Scientist: A phenylalanine on a target strand sits in the middle of this site, with binder side chains gathered around it. The target is a type IV pilus biogenesis protein from Rhodobacterales, possibly a single domain of it.

Its sequence is: MATPEATPDNVAALATQQIPPQGHDPVLIGTFGPDTDARALLRLPSGRIERVASGDRLAGMQITAIAPGLLHAIRRGQSVTLTIPGE

The starting 90-residue minibinder is: DKEFKKEVKKLSKEERKEAEILMTKVFKEIINLINFKESKKTRKKIKKKLKKLKKIFKKSGYYLEVDKKILKKLKKKDKDIYEVLKKMVR

The two are predicted to dock like this:
Amino acid sequence: MATPEATPDNVAALATQQIPPQGHDPVLIGTFGPDTDARALLRLPSGRIERVASGDRLAGMQITAIAPGLLHAIRRGQSVTLTIPGE
Amino acid sequence: DKEFKKEVKKLSKEERKEAEILMTKVFKEIINLINFKESKKTRKKIKKKLKKLKKIFKKSGYYLEVDKKILKKLKKKDKDIYEVLKKMVR
Repeated sequence: MATPEATPDNVAALATQQIPPQGHDPVLIGTFGPDTDARALLRLPSGRIERVASGDRLAGMQITAIAPGLLHAIRRGQSVTLTIPGE
Repeated sequence: DKEFKKEVKKLSKEERKEAEILMTKVFKEIINLINFKESKKTRKKIKKKLKKLKKIFKKSGYYLEVDKKILKKLKKKDKDIYEVLKKMVR
């Protein structure tokens, strides 16, 4: 196996989230739950995956609404809309 | 049939929290599986957790939407886990 993830540099390069996502913004990779009170799964620029609900704050974003395949937020005073990528 | 309603059970607050935590954990494990080689034992554990989630989603009427690119990569990596996840995706 030779897993060098014991050190910070090698963990970033070889372990689970070692390749940062493209860009500086979180990426919406999934949503789930009831239609009117969904949760979102975000991939952060660090590669880390986090779950958020409406009202949460993450990565400088205030989450304002989550719907199937869609997330609205405010970041630095500006509206942000994320959709699941891939088309 | 147009208004034919299937009985779905609303999850308790506790059941909902448990489902949310489990869904998040399993999704992280799936992303890790896509990117790295995982043992047969680990893949079996992921599949078991996902089957539990599928039952919960079926009873509660919860939906799941997932990046199609992730689904394609998972299908190439582990068809069995993919088939379970695909049945949960709207």

How do they meet?

Colleague: That phenylalanine is target F32. The binder's second helix lies across it and target L41, I49 and R51, while a short binder strand and its flanking loops form backbone hydrogen bonds with target I29, T31 and G33. These structures, and every verdict on binding, are computed rather than measured. Each candidate mutates the working design, meaning the best binder so far.

Scientist: Which way does affinity move with K69E?

Colleague: Essentially nowhere, by prediction. Position 69, in the fourth helix, has no steady target contact with either charge. The working design is unchanged.

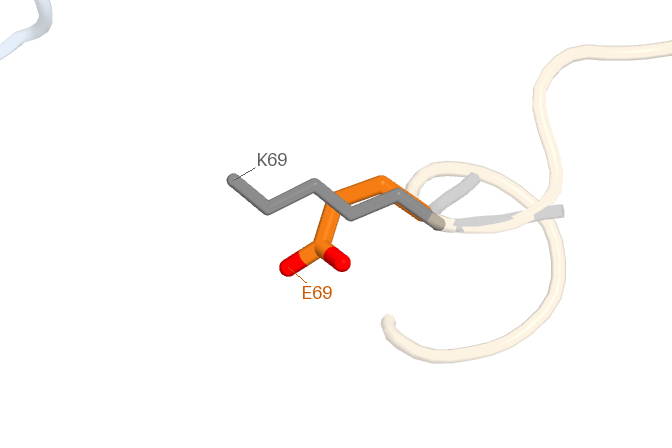
K69E, with the old side chain gray and the new one orange; target residues, blue in close-ups, are too distant to appear here. Dashes in these pictures mark polar contacts in a single prediction; the text counts only contacts that most of the models share.

Scientist: Does R16L/F36Y/F57Y raise binding?

Colleague: No, it lowers predicted binding. R16, in the second helix, forms a salt bridge with target D37 and hydrogen-bonds to its backbone; leucine can do neither. In the third helix, F57 rests against target F32, which tyrosine only grazes. Loop position 36 stays unengaged. Either loss could be responsible.

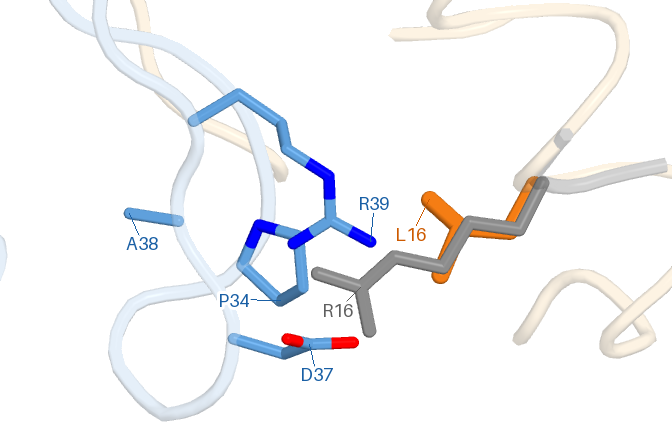
R16L beside target P34, D37 and R39.

Scientist: Is E65P better, worse or a tie?

Colleague: Far worse in the prediction, with no reliable bound arrangement. E65, in the binder's strand, pairs its backbone with target T31 and touches target P68. Proline lacks an amide hydrogen and restricts the backbone, so it probably disrupts that pairing.

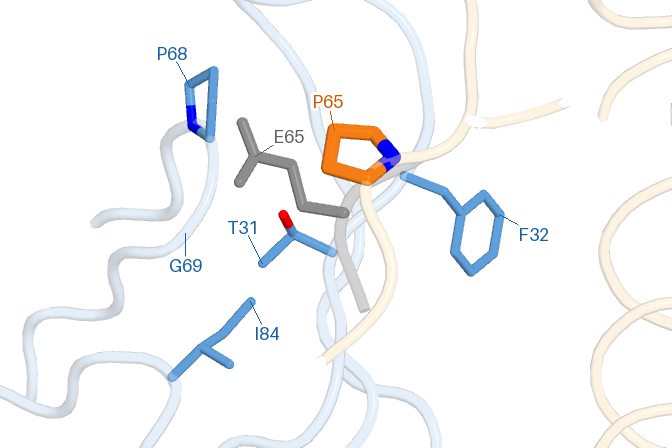
E65P overlaid on the earlier pose, near target T31 and P68.

Scientist: Does Y62F weaken the interaction?

Colleague: No, the modelled interaction is essentially unaffected. Either ring at this loop position lies against target G33 and P34, suggesting the hydroxyl adds little. Y62 stays.

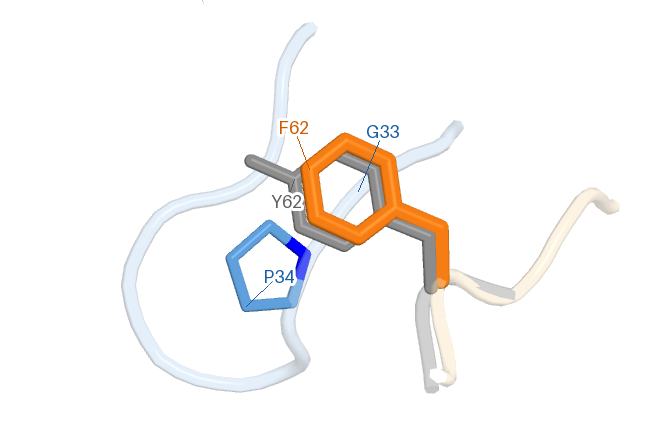
Y62F beside target G33 and P34.

Scientist: If we make R16E/E65V/I70F, do we lose affinity?

Colleague: Yes, predicted affinity falls. E16 puts a negative charge beside target D37, where there was a salt bridge. In the fourth helix, F70 loses isoleucine's contact with target I29. V65 keeps the backbone bond to target T31 and adds contact with target I84, making it a less likely culprit.

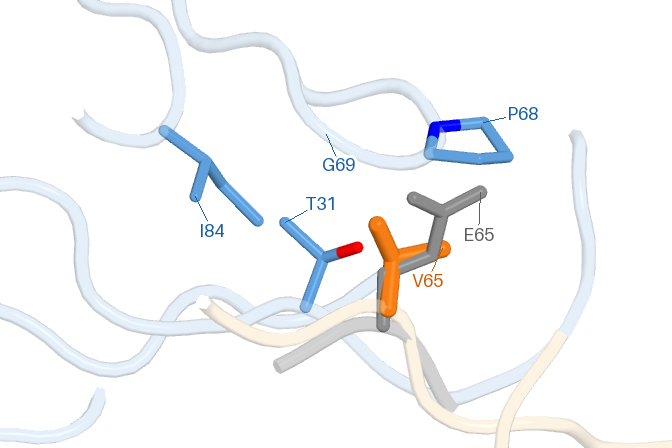
E65V near target T31, P68 and I84.

Scientist: Where does F57R/I70K/R90I take affinity?

Colleague: Sharply downward by prediction, and the binder cannot be placed with confidence. Charged residues replace the hydrophobic ones that met target F32 and I29, while isoleucine cannot reproduce the salt bridge from the terminal R90 to target D35. Any of these may contribute.

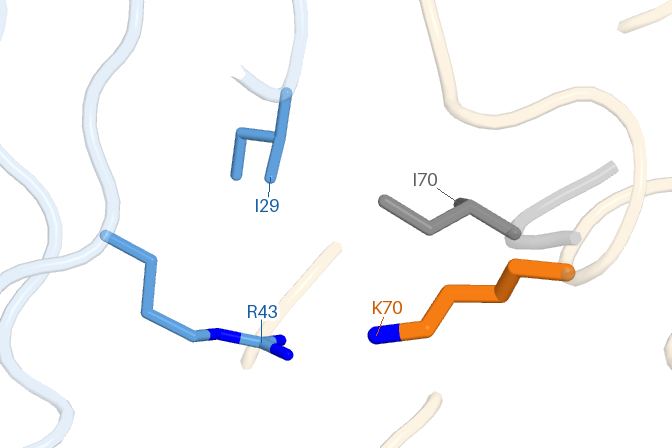
I70K overlaid on the earlier pose, near target I29 and R43.

Scientist: Does F36Y alone raise binding?

Colleague: No, computed binding is flat, and neither ring steadily touches the target. That points to R16L, F57Y or both for the earlier decline. The starting sequence remains the working design.

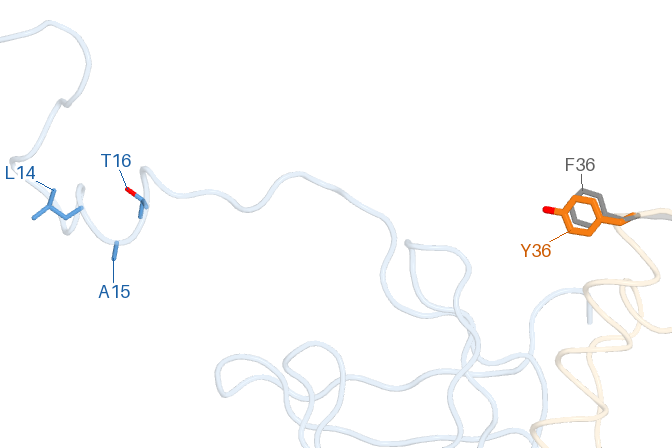
F36Y with target L14, A15 and T16.

Scientist: How would you rate R16K/F36N/D67G?

Colleague: A predicted tie. Lysine preserves the salt bridge to target D37, and N36 stays unengaged. In the loop after the strand, G67 loses the backbone bond to target I29 and most of the packing there, while binder L64 leaves target F32. Those losses appear tolerable in this combination, which isn't carried forward.

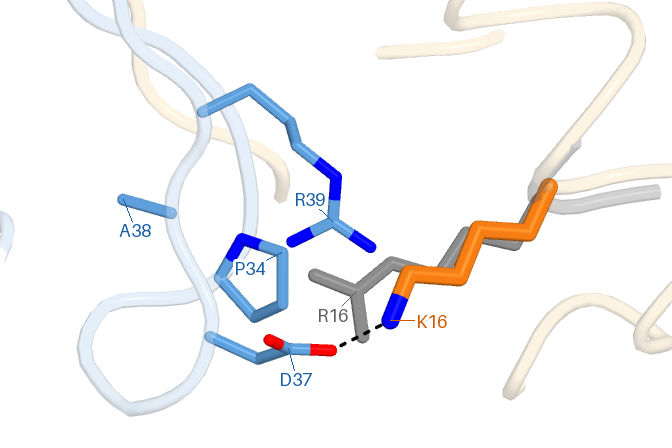
R16K beside target D37 and R39.

Scientist: Does N32Y/Y62N/D67Y weaken the interaction?

Colleague: Yes, severely in the prediction, leaving no trustworthy complex to inspect. Binder N32, in the second helix, had no steady contact. N62 removes the ring against target G33 and P34, and Y67 may crowd target I29, I84 and P85, but their effects can't be separated.

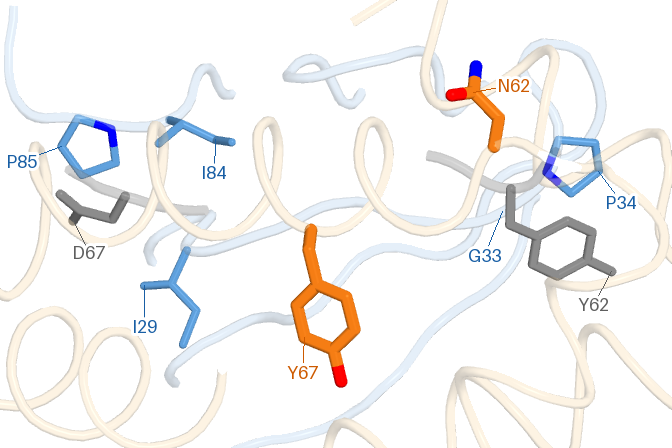
D67Y and Y62N overlaid on the earlier pose, near target I29, G33, P34 and I84.

Scientist: Do we lose affinity with Y62W?

Colleague: No, we gain predicted affinity. Tryptophan keeps the contacts with target G33 and P34 and also reaches target F32, although binder Y63 gives up some packing. The larger ring plausibly covers this nonpolar patch more fully. This becomes the working design.

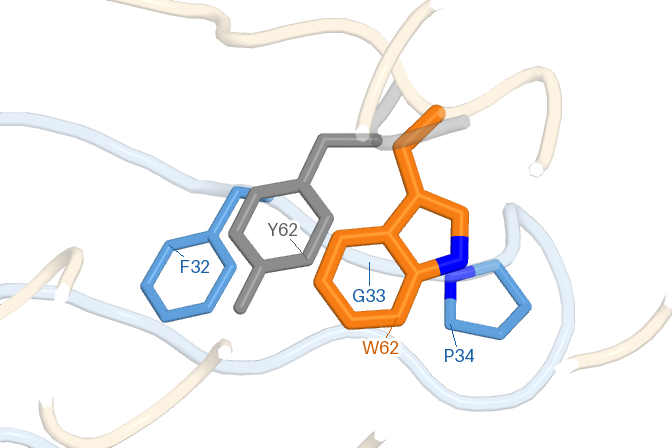
Y62W beside target F32, G33 and P34.

Scientist: Which way does affinity move with K28Q?

Colleague: It is expected to stay put. From the second helix, glutamine still touches target I49 and adds a hydrogen bond to its backbone. Binder Y63 regains contacts, but binder T24 and F27 lose theirs with target L41 and I29, respectively, perhaps offsetting the gains. The working design is unchanged.

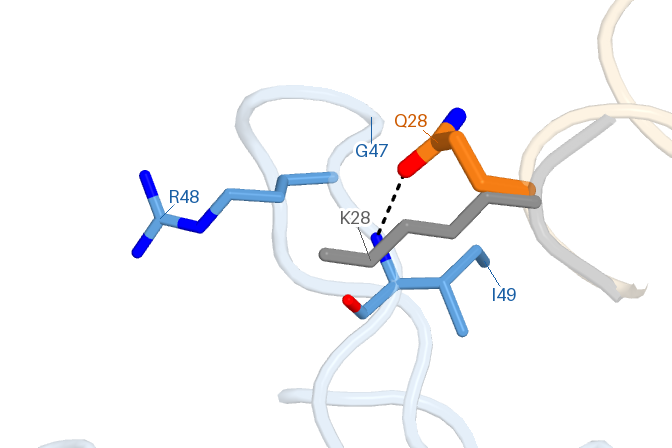
K28Q near target G47 and I49, with the old binder overlaid on the new pose.

Scientist: Does F27M/K28Q/D67S raise binding?

Colleague: It does, by prediction. M27, in the second helix, keeps contact with target L41 but lets go of target I29. Q28 hydrogen-bonds to the backbone of target G47 and I49. The smaller S67 retains its backbone bond to target I29 and nestles against that residue. Since K28Q alone ties, the gain seems to need at least one of the other mutations. All three join W62 in the working design.

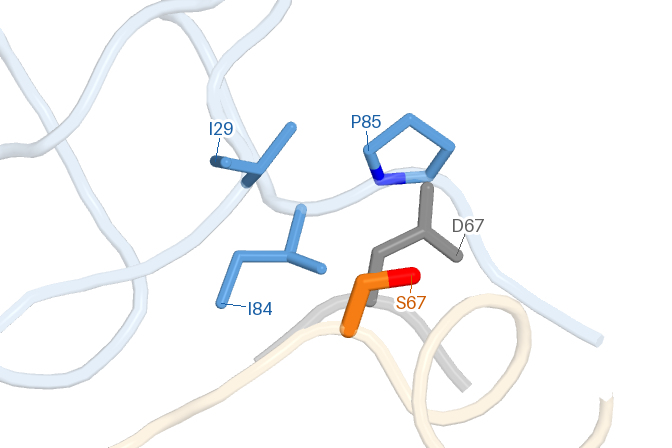
D67S beside target I29, I84 and P85.

Scientist: Is T24K/Q28K/K69E better, worse or a tie?

Colleague: Far worse, as modelled. T24, in the second helix, touches target L41 and hydrogen-bonds to target R51. Lysine loses both and brings positive charge against that arginine, which may outweigh its new salt bridge to target E50. K28 forfeits glutamine's hydrogen bonds, and E69 loses a backbone bond to target E87 that K69 makes in this working design.

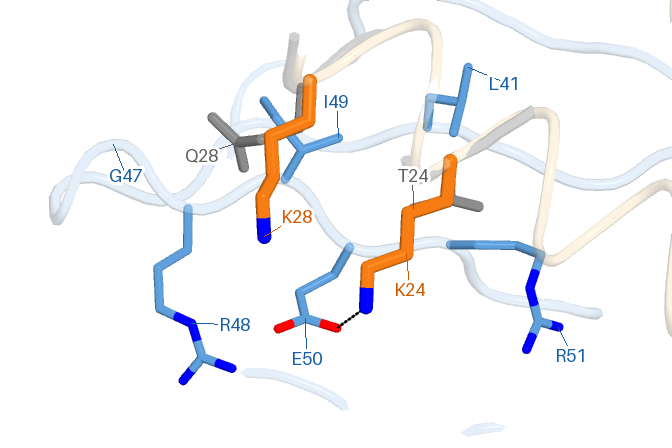
T24K and Q28K near target L41, I49, E50 and R51.

Scientist: Does R90F weaken the interaction?

Colleague: Yes, the predicted interaction weakens. The salt bridge to target D35 disappears, and phenylalanine finds no lasting contact in its place. As a lone mutation, it is good evidence that this charge pair contributes, even at the end of the chain.

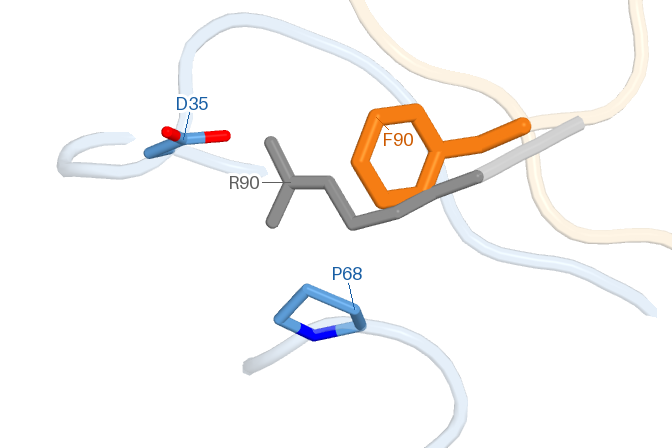
R90F near target D35 and P68.

Scientist: If we make E20K/K69E/V89L, do we lose affinity?

Colleague: Yes, computed affinity falls steeply. E20, in the second helix, forms salt bridges with target R39 and R51. Lysine pairs with target D37 instead and probably repels target R39. E69 loses the bond to target E87, loop position 89 stays unengaged, and binder R90 loses its bridge too. The reversal at 20 is the likeliest cause, though it isn't isolated.

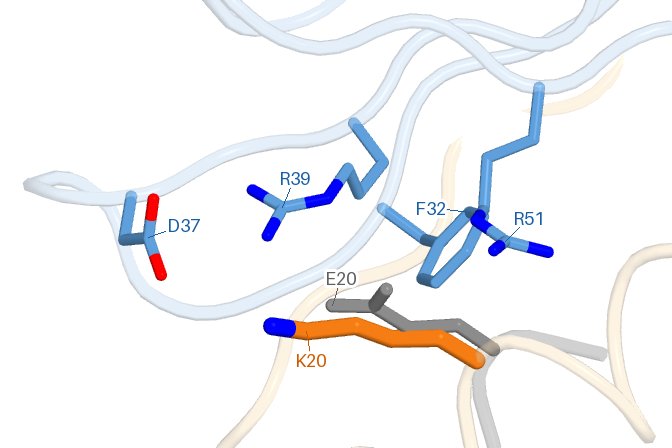
E20K among target F32, D37, R39 and R51.

Scientist: Where does affinity go with T24A/Q28L/I31Y?

Colleague: Far downward, in the prediction. Alanine loses the hydrogen bond to target R51 and most of threonine's packing, and leucine's side chain cannot bond to the backbone of target G47 and I49. Further along the same helix, Y31 reaches target I29 and R43 as well as I49, but that extra contact apparently doesn't compensate.

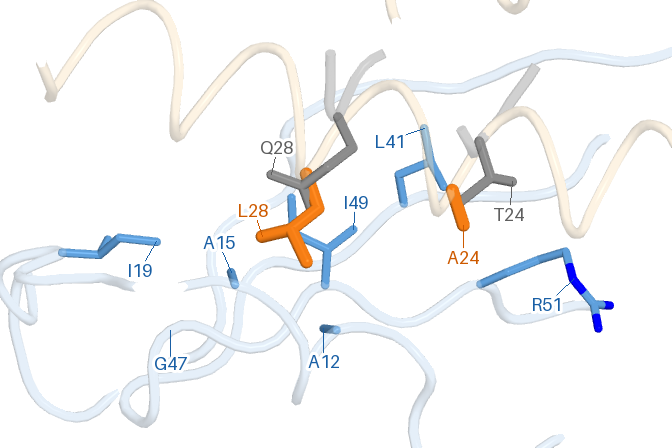
Q28L and T24A near target L41, G47, I49 and R51.

Scientist: Does S67T raise binding?

Colleague: No, predicted binding is about level. Threonine keeps the backbone bond to target I29 and adds contact with target I84 and P85, while binder Y63 loses some packing and its backbone bond to target G33. These may cancel out. S67 stays.

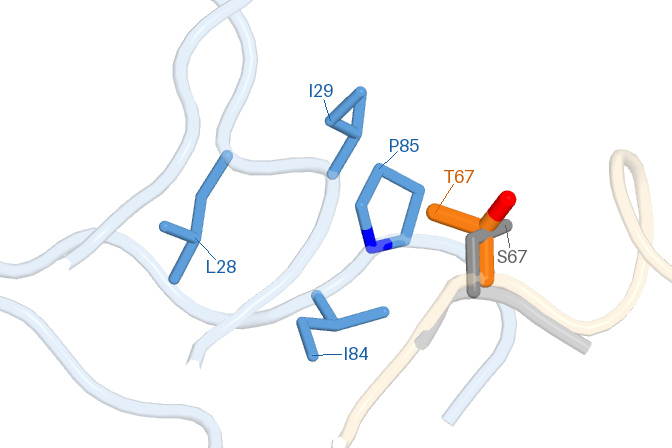
S67T beside target I29, I84 and P85.

Scientist: Which design is best overall?

Colleague: The one carrying F27M/K28Q/Y62W/D67S, which is predicted to bind better than the start and has a confidently modelled interface.

Its sequence is: DKEFKKEVKKLSKEERKEAEILMTKVMQEIINLINFKESKKTRKKIKKKLKKLKKIFKKSGWYLEVSKKILKKLKKKDKDIYEVLKKMVR

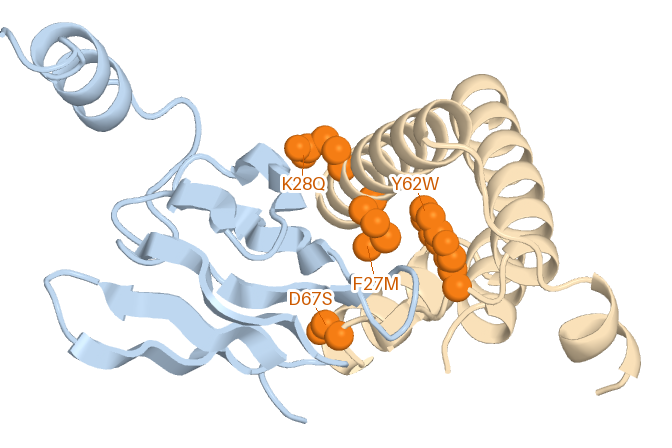
The final complex, with the target pale blue, the binder pale orange and the side chains of F27M/K28Q/Y62W/D67S as orange spheres.

Scientist: So what does this target want from a binder?

Colleague: The predictions favor nonpolar cover over target F32 through P34, supplied by binder M23, F57, W62, Y63 and L64. Tryptophan at 62 is the only gain traced to a single mutation. Binder M27, I31 and I70 extend that cover to target L41, I49 and I29, respectively.

They also favor matched charges: a positive side chain at 16 for target D37, glutamate at 20 for target R39 and R51, and arginine at 90 for target D35. Neutral hydrogen-bonding residues, threonine and glutamine, suit 24 and 28. Position 65 should keep its backbone available to target T31, and 67 accommodates small residues such as serine or threonine.

The clearest things to avoid are proline at 65 and trading away the salt bridge at 90. With less certainty, because the mutations come in groups, the predictions also disfavor reversed charges at 16 or 20, charged residues at 57 or 70, losing the ring at 62, a bulky ring at 67, and stripping the hydrogen bonds from 24 and 28.